Interviewer: What surface does this nanobody cover on its target, a Streptomyces type II toxin of the RelE/ParE family?

The target reads: MTMRIAYTPAADAELRGLTPERRKEFDRDMAVLARAPYGCGSSPVRGERDRRDATVANIAFITYLVSEAVLTVTVVKAVRLP

The starting nanobody reads: QVQLQESGGGLVQAGGSLRLSCAASGRTLSDYVVGWFRQAPGKEREFVAAVNWSGGITYNADSVKGRFTISRDNAKNTVSLQMNSLKPEDTAVYYCAARDFDGRFDYWKDYWGQGTQVTVSS

In silico complex, binder last:
């Protein structure tokens, strides 16, 4: 089952700073993350199973929420790595 | 407005170690990703390492992997860079910078302190 990926306005604004080539790479790795949102490259925040931190390739640190009831991964924080 | 102050630089022989510190005033660092950068004379500023909001996830440039460790102590409002196995090519001014997740403060580009000099002699 493939989960939808959503972005808050703040995360979206940060990610608009990516070049088209880097955005394609980011989106590809986000799709992999969404297929296994609790995978070993992701960590729970403050013990919350569904609030997770991860690095997306070498492109960004993110925090995201997993909403299984609506099959959605929502990126709520993003910071581009240099 | 947050102000960042680097310390801990100095002269060290190749193979030696130094620990840099980045202290913040004005605001807490807990809402920021923090990174270390360096600039050698005549070169562009280069990314060294970054640590996420909690300190649980770090990212190092390939040139320093296995030798440098970034860490944060949110209770002390500091970030540190432990530098081991130093080489002459690590000689540079080292800067810390912070970036907010919502883009309101772009210390990644606009606000760096004066830095701390690290000189590695052979």
């Amino acid at each position: 089952m493939t989960m939808r990926i959503a972005y808050t306005p703040a995360a979206d604004a940060e990610l608009r700073g990516l070049t088209p080539e880097r955005r394609k790479e980011f989106d590809r790795d986000m799709a992999v993350l969404a297929r296994a949102p609790y995978g070993c490259g992701s960590s729970p925040v403050r013990g919350e199973r569904d609030r997770r931190d991860a690095t997306v390739a070498n492109i960004a640190f993110i925090t995201y929420l997993v909403s299984e009831a609506v099959l959605t991964v929502t990126v709520v924080k993003a910071v581009r790595l240099p | 407005q947050v102000q960042l102050q680097e310390s801990g630089g100095g002269l060290v022989q190749a193979g030696g170690s130094l620990r840099l510190s980045c202290a913040a005033s004005g605001r807490t660092l807990s809402d920021y990703v923090v990174g270390w950068f360096r600039q050698a004379p005549g070169k562009e500023r280069e990314f060294v390492a970054a640590v996420n909001w909690s300190g649980g996830i770090t990212y190092n440039a390939d040139s320093v992997k296995g030798r440098f460790t970034i860490s944060r102590d949110n209770a002390k409002n500091t970030v540190s860079l432990q530098m081991n196995s130093l080489k002459p090519e690590d000689t540079a001014v080292y800067y810390c910078a912070a970036r907010d997740f919502d883009g309101r403060f772009d210390y990644w580009k606009d606000y760096w302190g004066q830095g701390t000099q690290v000189t590695v002699s052979s």

Designer: Mostly a face of strands around the target's Phe61 and Val79, bordered by charged Asp53 and Lys77, the loop ending in Pro82, and helical Glu14. The binder's CDR2 lies over Phe61, while its CDR3 reaches Glu14 and Lys77. Numbering runs sequentially along each chain, without an antibody scheme. All structures and outcomes here are computed, and none is backed by experiment.

Interviewer: Taking that nanobody as the template, the best design so far, what does p.Asn52Arg do?

Designer: It comes out far behind in the prediction. The binder's Asn52, in CDR2, hydrogen-bonds to the target's Asp53 and rests on Phe61. Arginine might seem a natural partner for aspartate, but no reliable complex emerges, perhaps because it is too long for the space.

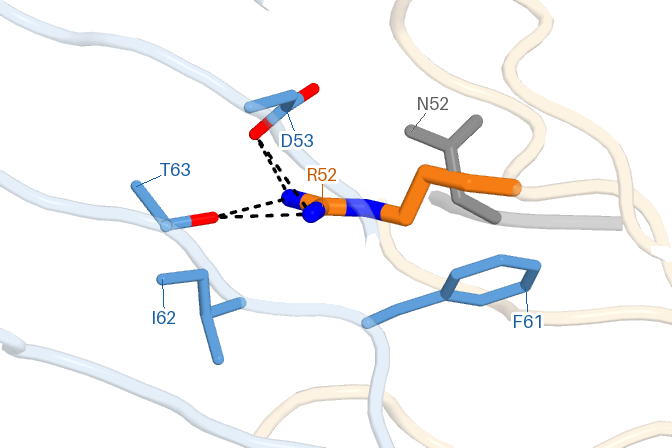
Position 52 with p.Asn52Arg near the target's Asp53 and Phe61, with the old side chain gray, the new orange and target residues blue. Only one of the repeated predictions is pictured each time, with dashes for its possible hydrogen bonds; a bond that most other predictions lack is treated as absent in the text.

Interviewer: What about p.Val33Leu + p.Phe101Trp?

Designer: Predicted affinity decreases sharply. In the template, CDR1's Val33 sits against the target's Phe61 and Val79, and CDR3's Phe101 against its Lys77. Both replacements are bulkier, and the binder has no dependable placement. Crowding is plausible, though either mutation could be responsible.

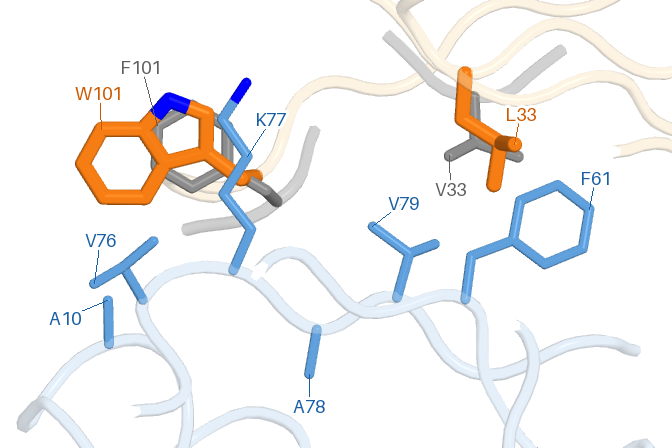
The mutations p.Val33Leu + p.Phe101Trp beside the target's Phe61, Lys77 and Val79.

Interviewer: And p.Ser54Arg + p.Arg99Gly?

Designer: This variant is much less likely to bind, by the model. CDR2's Ser54 only grazes the target's Asp53, whereas CDR3's Arg99 forms a salt bridge with Glu14 and touches Val79. Adding bulk at one site while stripping the other leaves no trustworthy structure to separate the effects.

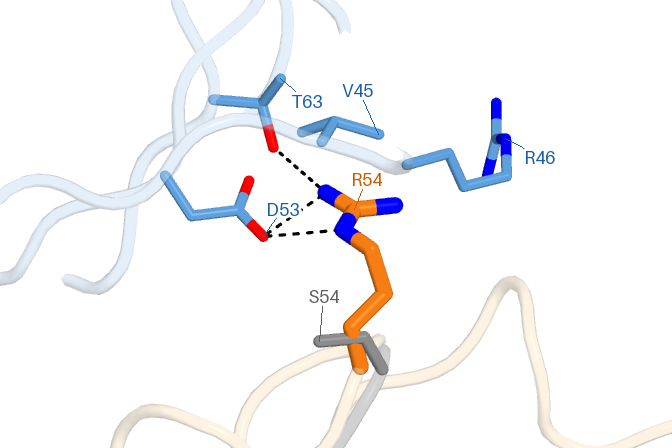
A view of p.Ser54Arg with the target's Val45, Arg46 and Asp53.

Interviewer: How does p.Trp53Asp fare?

Designer: It is predicted to be very harmful. The binder's Trp53, in CDR2, spreads across the target's Phe61, Ile62, Lys77 and Val79. A small charged group probably cannot replace that broad nonpolar cover, and the complex becomes uncertain. The starting design remains the template.

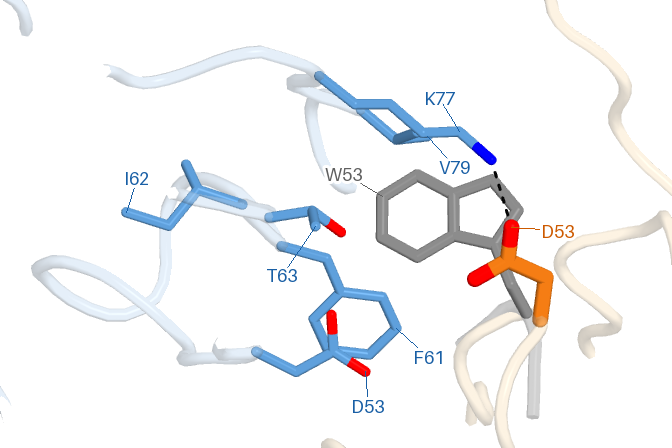
The site of p.Trp53Asp among the target's Phe61, Ile62, Lys77 and Val79.

Interviewer: What happens with p.Ile57Phe?

Designer: Predicted affinity increases. Ile57, in CDR2, touches the target's Asp53, Ala54 and Phe61. Phenylalanine keeps those contacts and also reaches the loop from Gly41 to Ser43, so the ring seems to fill available space. This variant becomes the template.

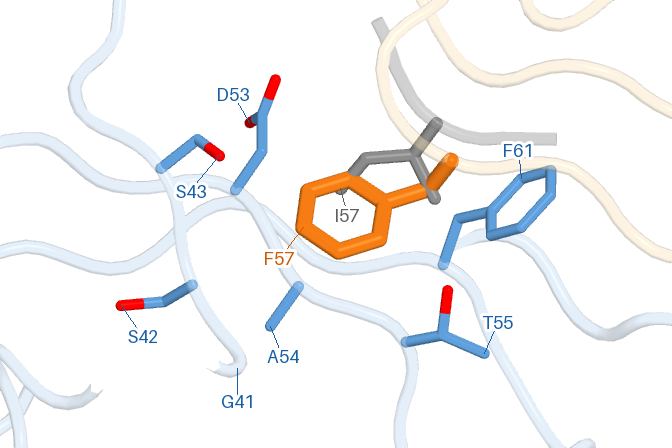
The mutation p.Ile57Phe alongside the target's Gly41, Ser43, Ala54 and Phe61.

Interviewer: From there, p.Ala50Trp + p.Phe57Asp?

Designer: The pair comes out ahead in the prediction and carries forward. In CDR2, Trp50 meets the target's Phe61 as alanine did, but with a much larger side chain. Asp57 trades the ring's loop contacts for hydrogen bonds to the backbone and side chain of the target's Thr55.

Elsewhere, the binder's Asp31 gains a salt bridge with the target's Arg46, and its Trp53 backbone bonds to the target's Asp53. The bridge from binder Arg99 to target Glu14 disappears. The interface seems to resettle, and neither mutation can take the credit alone.

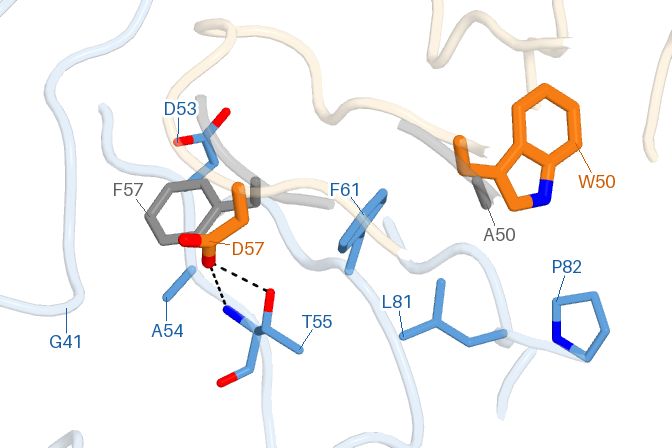
The mutations p.Ala50Trp + p.Phe57Asp near the target's Thr55 and Phe61.

Interviewer: What comes of p.Trp53Lys + p.Asp100Leu?

Designer: The model makes this variant far less likely to bind. It removes the Trp53 ring from the target's strands, along with a salt bridge between CDR3's Asp100 and the target's Lys77. No convincing arrangement results. The new lysine might also repel Lys77, but the causes are entangled.

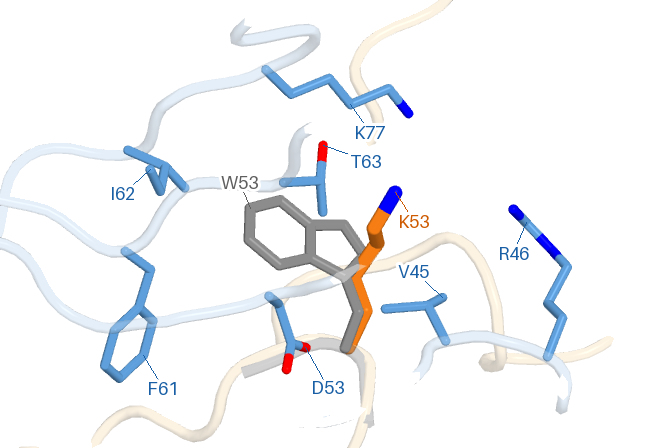
The mutation p.Trp53Lys, laid onto the template's pose, near the target's Asp53, Phe61 and Lys77.

Interviewer: And p.Asn52Ile?

Designer: There is a large decrease in predicted affinity, with no well-defined complex. Isoleucine is close to asparagine in size, but it is branched and cannot make the side-chain hydrogen bond to the target's Asp53. Together with the arginine result, this suggests the position needs both compactness and polarity.

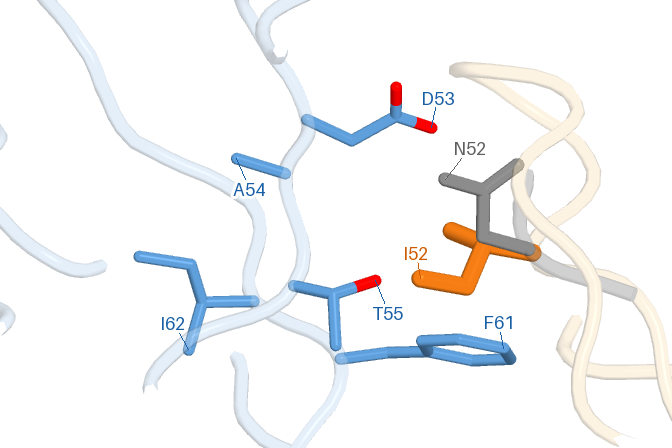
The mutation p.Asn52Ile, overlaid on the template's pose, beside the target's Asp53 and Phe61.

Interviewer: What does p.Phe101Gln do?

Designer: It comes out behind in the prediction. In this template the binder's Phe101 leans on the target's Ala10. Glutamine adds hydrogen bonds to the backbones of Ala10 and Ala78, yet binder Asn52 loses its bond to target Asp53, and binder Asp100 its bridge to target Lys77. The new bonds apparently fail to repay those losses.

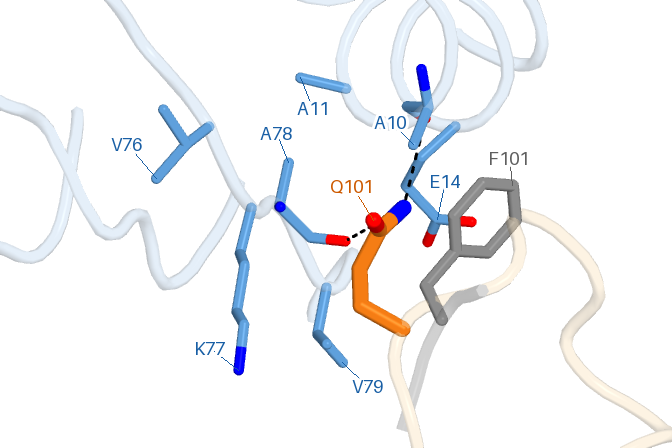
A view of p.Phe101Gln with the target's Ala10, Lys77 and Ala78.

Interviewer: How about p.Gly103Asp?

Designer: It is predicted to be harmless, with no real gain, so the template stays. Neither residue at this CDR3 position keeps in contact with the target, which probably explains why the added charge matters little.

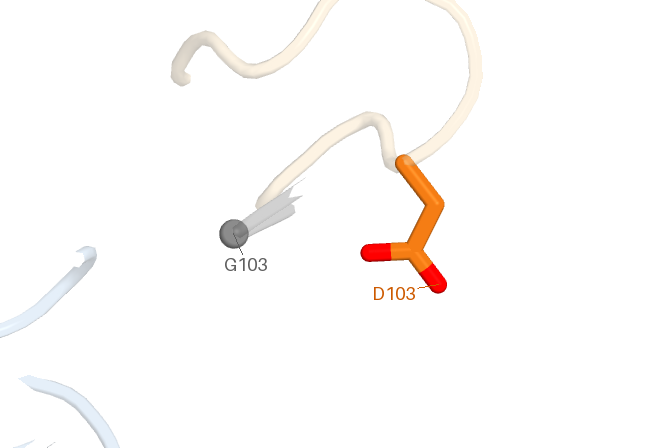
The mutation p.Gly103Asp, with the old binder laid onto the new pose and no target residue near enough to draw.

Interviewer: And p.Tyr59Trp + p.Trp108Pro?

Designer: Together they are predicted to be helpful, and they enter the template. Like the tyrosine, Trp59 in CDR2 touches the target's Phe61 and Leu81 and hydrogen-bonds to the Pro82 backbone, but it also reaches Asn58. In CDR3, Pro108 gives up tryptophan's hydrogen bond to the target's Glu14 and scarcely touches it. Meanwhile the binder's Phe101 gains contact with the target's Lys77 and Ala78. The wider ring, a reshaped CDR3 or both could account for the gain.

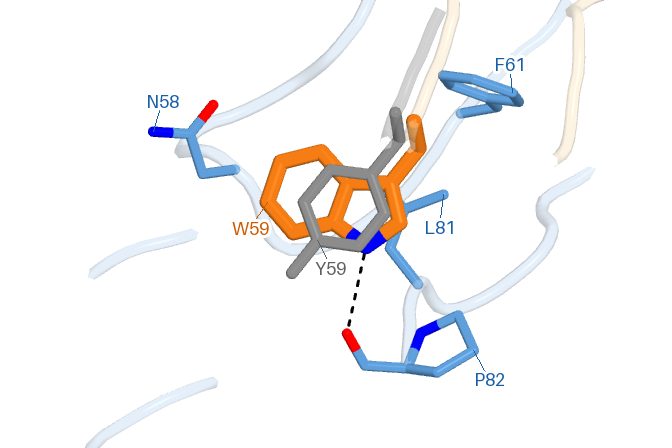
The mutation p.Tyr59Trp beside the target's Asn58, Phe61, Leu81 and Pro82.

Interviewer: What is the effect of p.Asn52His + p.Asp100Glu?

Designer: Predicted affinity decreases steeply. Both look conservative, but they enlarge the side chains that bond to the target's Asp53 and Lys77, and the binder finds no credible position. One or both of those links may depend on exact reach.

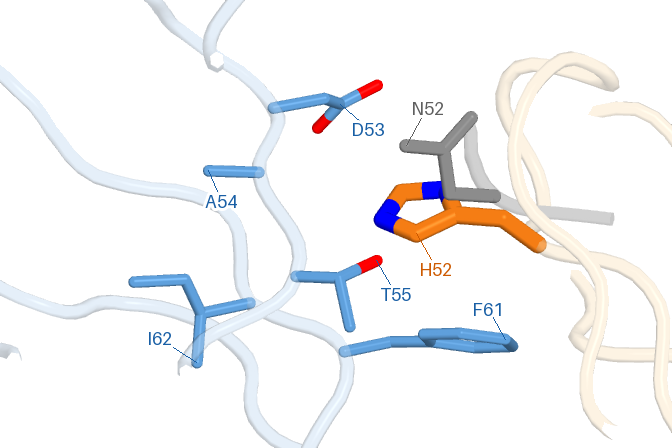
The site of p.Asn52His with the target's Asp53, Thr55 and Phe61.

Interviewer: And p.Ser54Gly + p.Asp100Asn?

Designer: They are predicted to be strongly harmful. The binder's Ser54 now hydrogen-bonds to the target's Asp53 through both backbone and side chain, while glycine hardly meets it. Uncharged Asn100 loses the bridge to the target's Lys77. The bridge from binder Asp31 to target Arg46 also goes, suggesting that these polar contacts support one another.

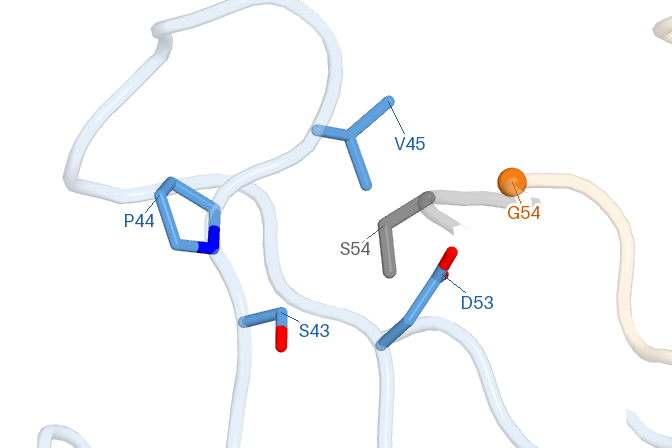
The mutation p.Ser54Gly near the target's Ser43, Val45 and Asp53.

Interviewer: What about p.Asp31Ala + p.Gly56Pro?

Designer: This variant falls far behind in the prediction. In CDR1, alanine loses Asp31's bridge to the target's Arg46 and its backbone bond to Lys77. Position 56 only brushes the target's Ser43 either way, but proline could distort CDR2. The binder's Trp53 also loses its backbone bond to the target's Asp53, and either mutation might be the cause.

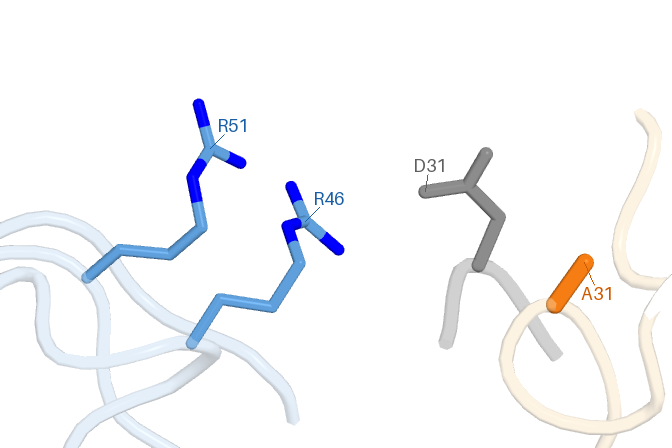
A view of p.Asp31Ala with the target's Arg46 and Arg51.

Interviewer: How does p.Asp57Thr + p.Phe101Leu compare?

Designer: It is less likely to bind, by the model. The binder's Thr57 still bonds to the side chain of the target's Thr55, but loses Thr55's backbone and the contact with Phe61. The binder's Leu101 keeps the target's Lys77 and Val79 but misses Glu14 and Ala78, which phenylalanine reaches. Each seems to do only part of the job.

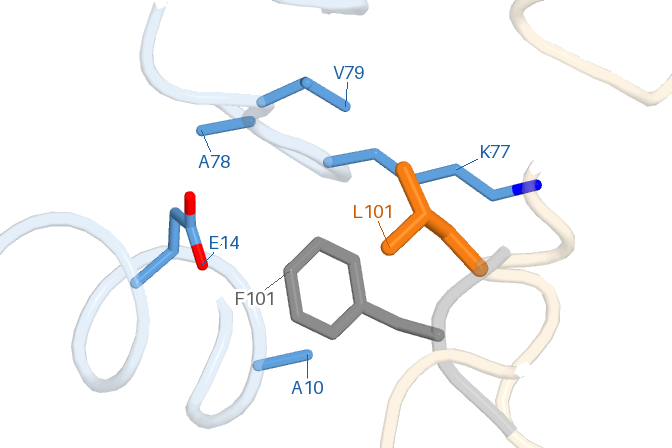
The mutation p.Phe101Leu among the target's Glu14, Lys77, Ala78 and Val79.

Interviewer: And p.Asp31Glu + p.Asn52Gln?

Designer: A large decrease in affinity is predicted. Each side chain grows by one carbon. The binder's Glu31 bridges to both Arg46 and Lys77 on the target, but its Gln52 bonds to the target's Ala54 backbone instead of Asp53. The binder's Trp53 loses contact with the target's Asp53 and Thr63. Extra salt bridges apparently cannot offset a disturbed CDR2.

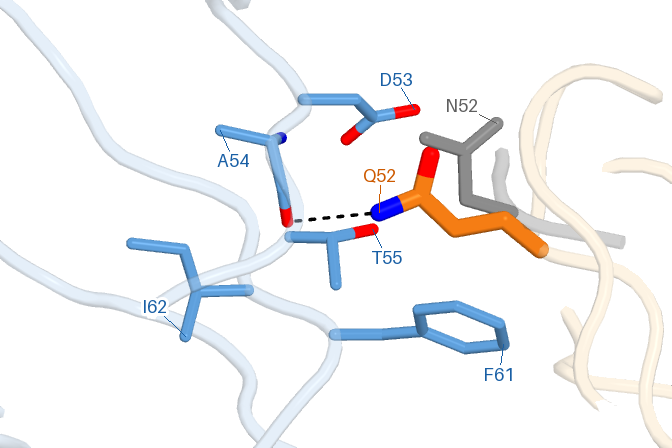
The site of p.Asn52Gln beside the target's Asp53, Ala54 and Phe61.

Interviewer: What does p.Ser30Thr do?

Designer: Predicted affinity is about unchanged, and the template stays. CDR1's Ser30 rests against the target's Arg46, while threonine only skims it, so that contact probably contributes little.

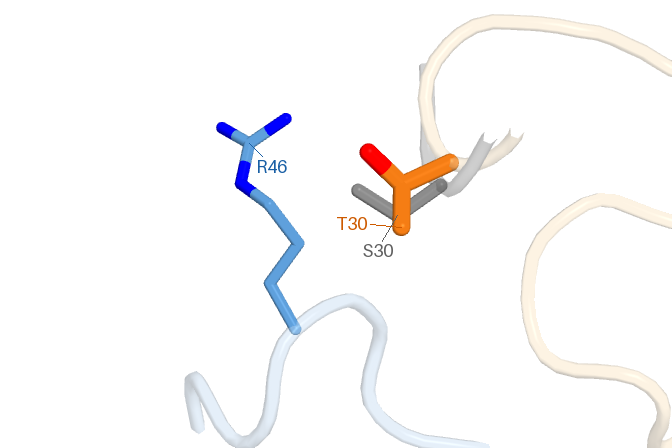
The mutation p.Ser30Thr next to the target's Arg46.

Interviewer: Which design is best overall?

Designer: The one carrying p.Ala50Trp + p.Ile57Asp + p.Tyr59Trp + p.Trp108Pro. It comes out far ahead of the start in the prediction, with a confidently modelled interface.

Its sequence is: QVQLQESGGGLVQAGGSLRLSCAASGRTLSDYVVGWFRQAPGKEREFVAWVNWSGGDTWNADSVKGRFTISRDNAKNTVSLQMNSLKPEDTAVYYCAARDFDGRFDYPKDYWGQGTQVTVSS

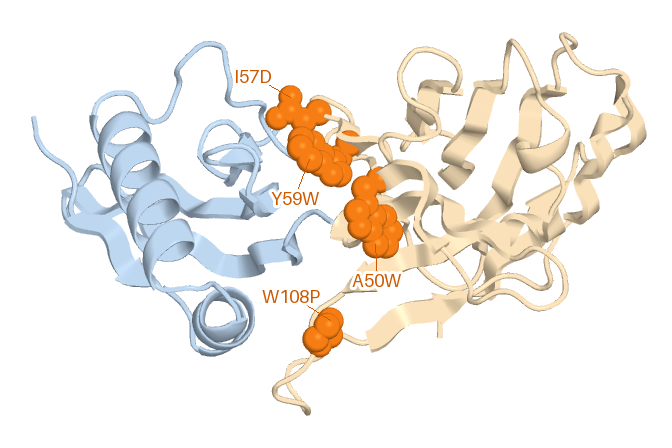
The whole final complex, with the target pale blue, the binder pale orange and side chains that differ from the start as orange spheres.

Interviewer: So what does this target want from a binder?

Designer: The predictions favor aromatic cover over its strands, edged by short polar side chains. On the binder, Trp50, Trp53 and Trp59 surround the target's Phe61, helped by compact Val33, and Phe101 spans from the target's Glu14 to Val79. The binder's Asn52 and Ser54 hydrogen-bond to the target's Asp53, and its aspartates at 31, 57 and 100 meet the target's Arg46, Thr55 and Lys77 respectively.

Single mutations argue most directly for keeping the binder's Asn52, Trp53 and Phe101, while support for the rest comes largely from pairs and contacts. Positions 30 and 103 tolerate the changes tried. The predictions advise against enlarging Asn52 or making it nonpolar, putting a charge in place of Trp53, or accepting new polar bonds at the cost of those holding the target's Asp53 and Lys77.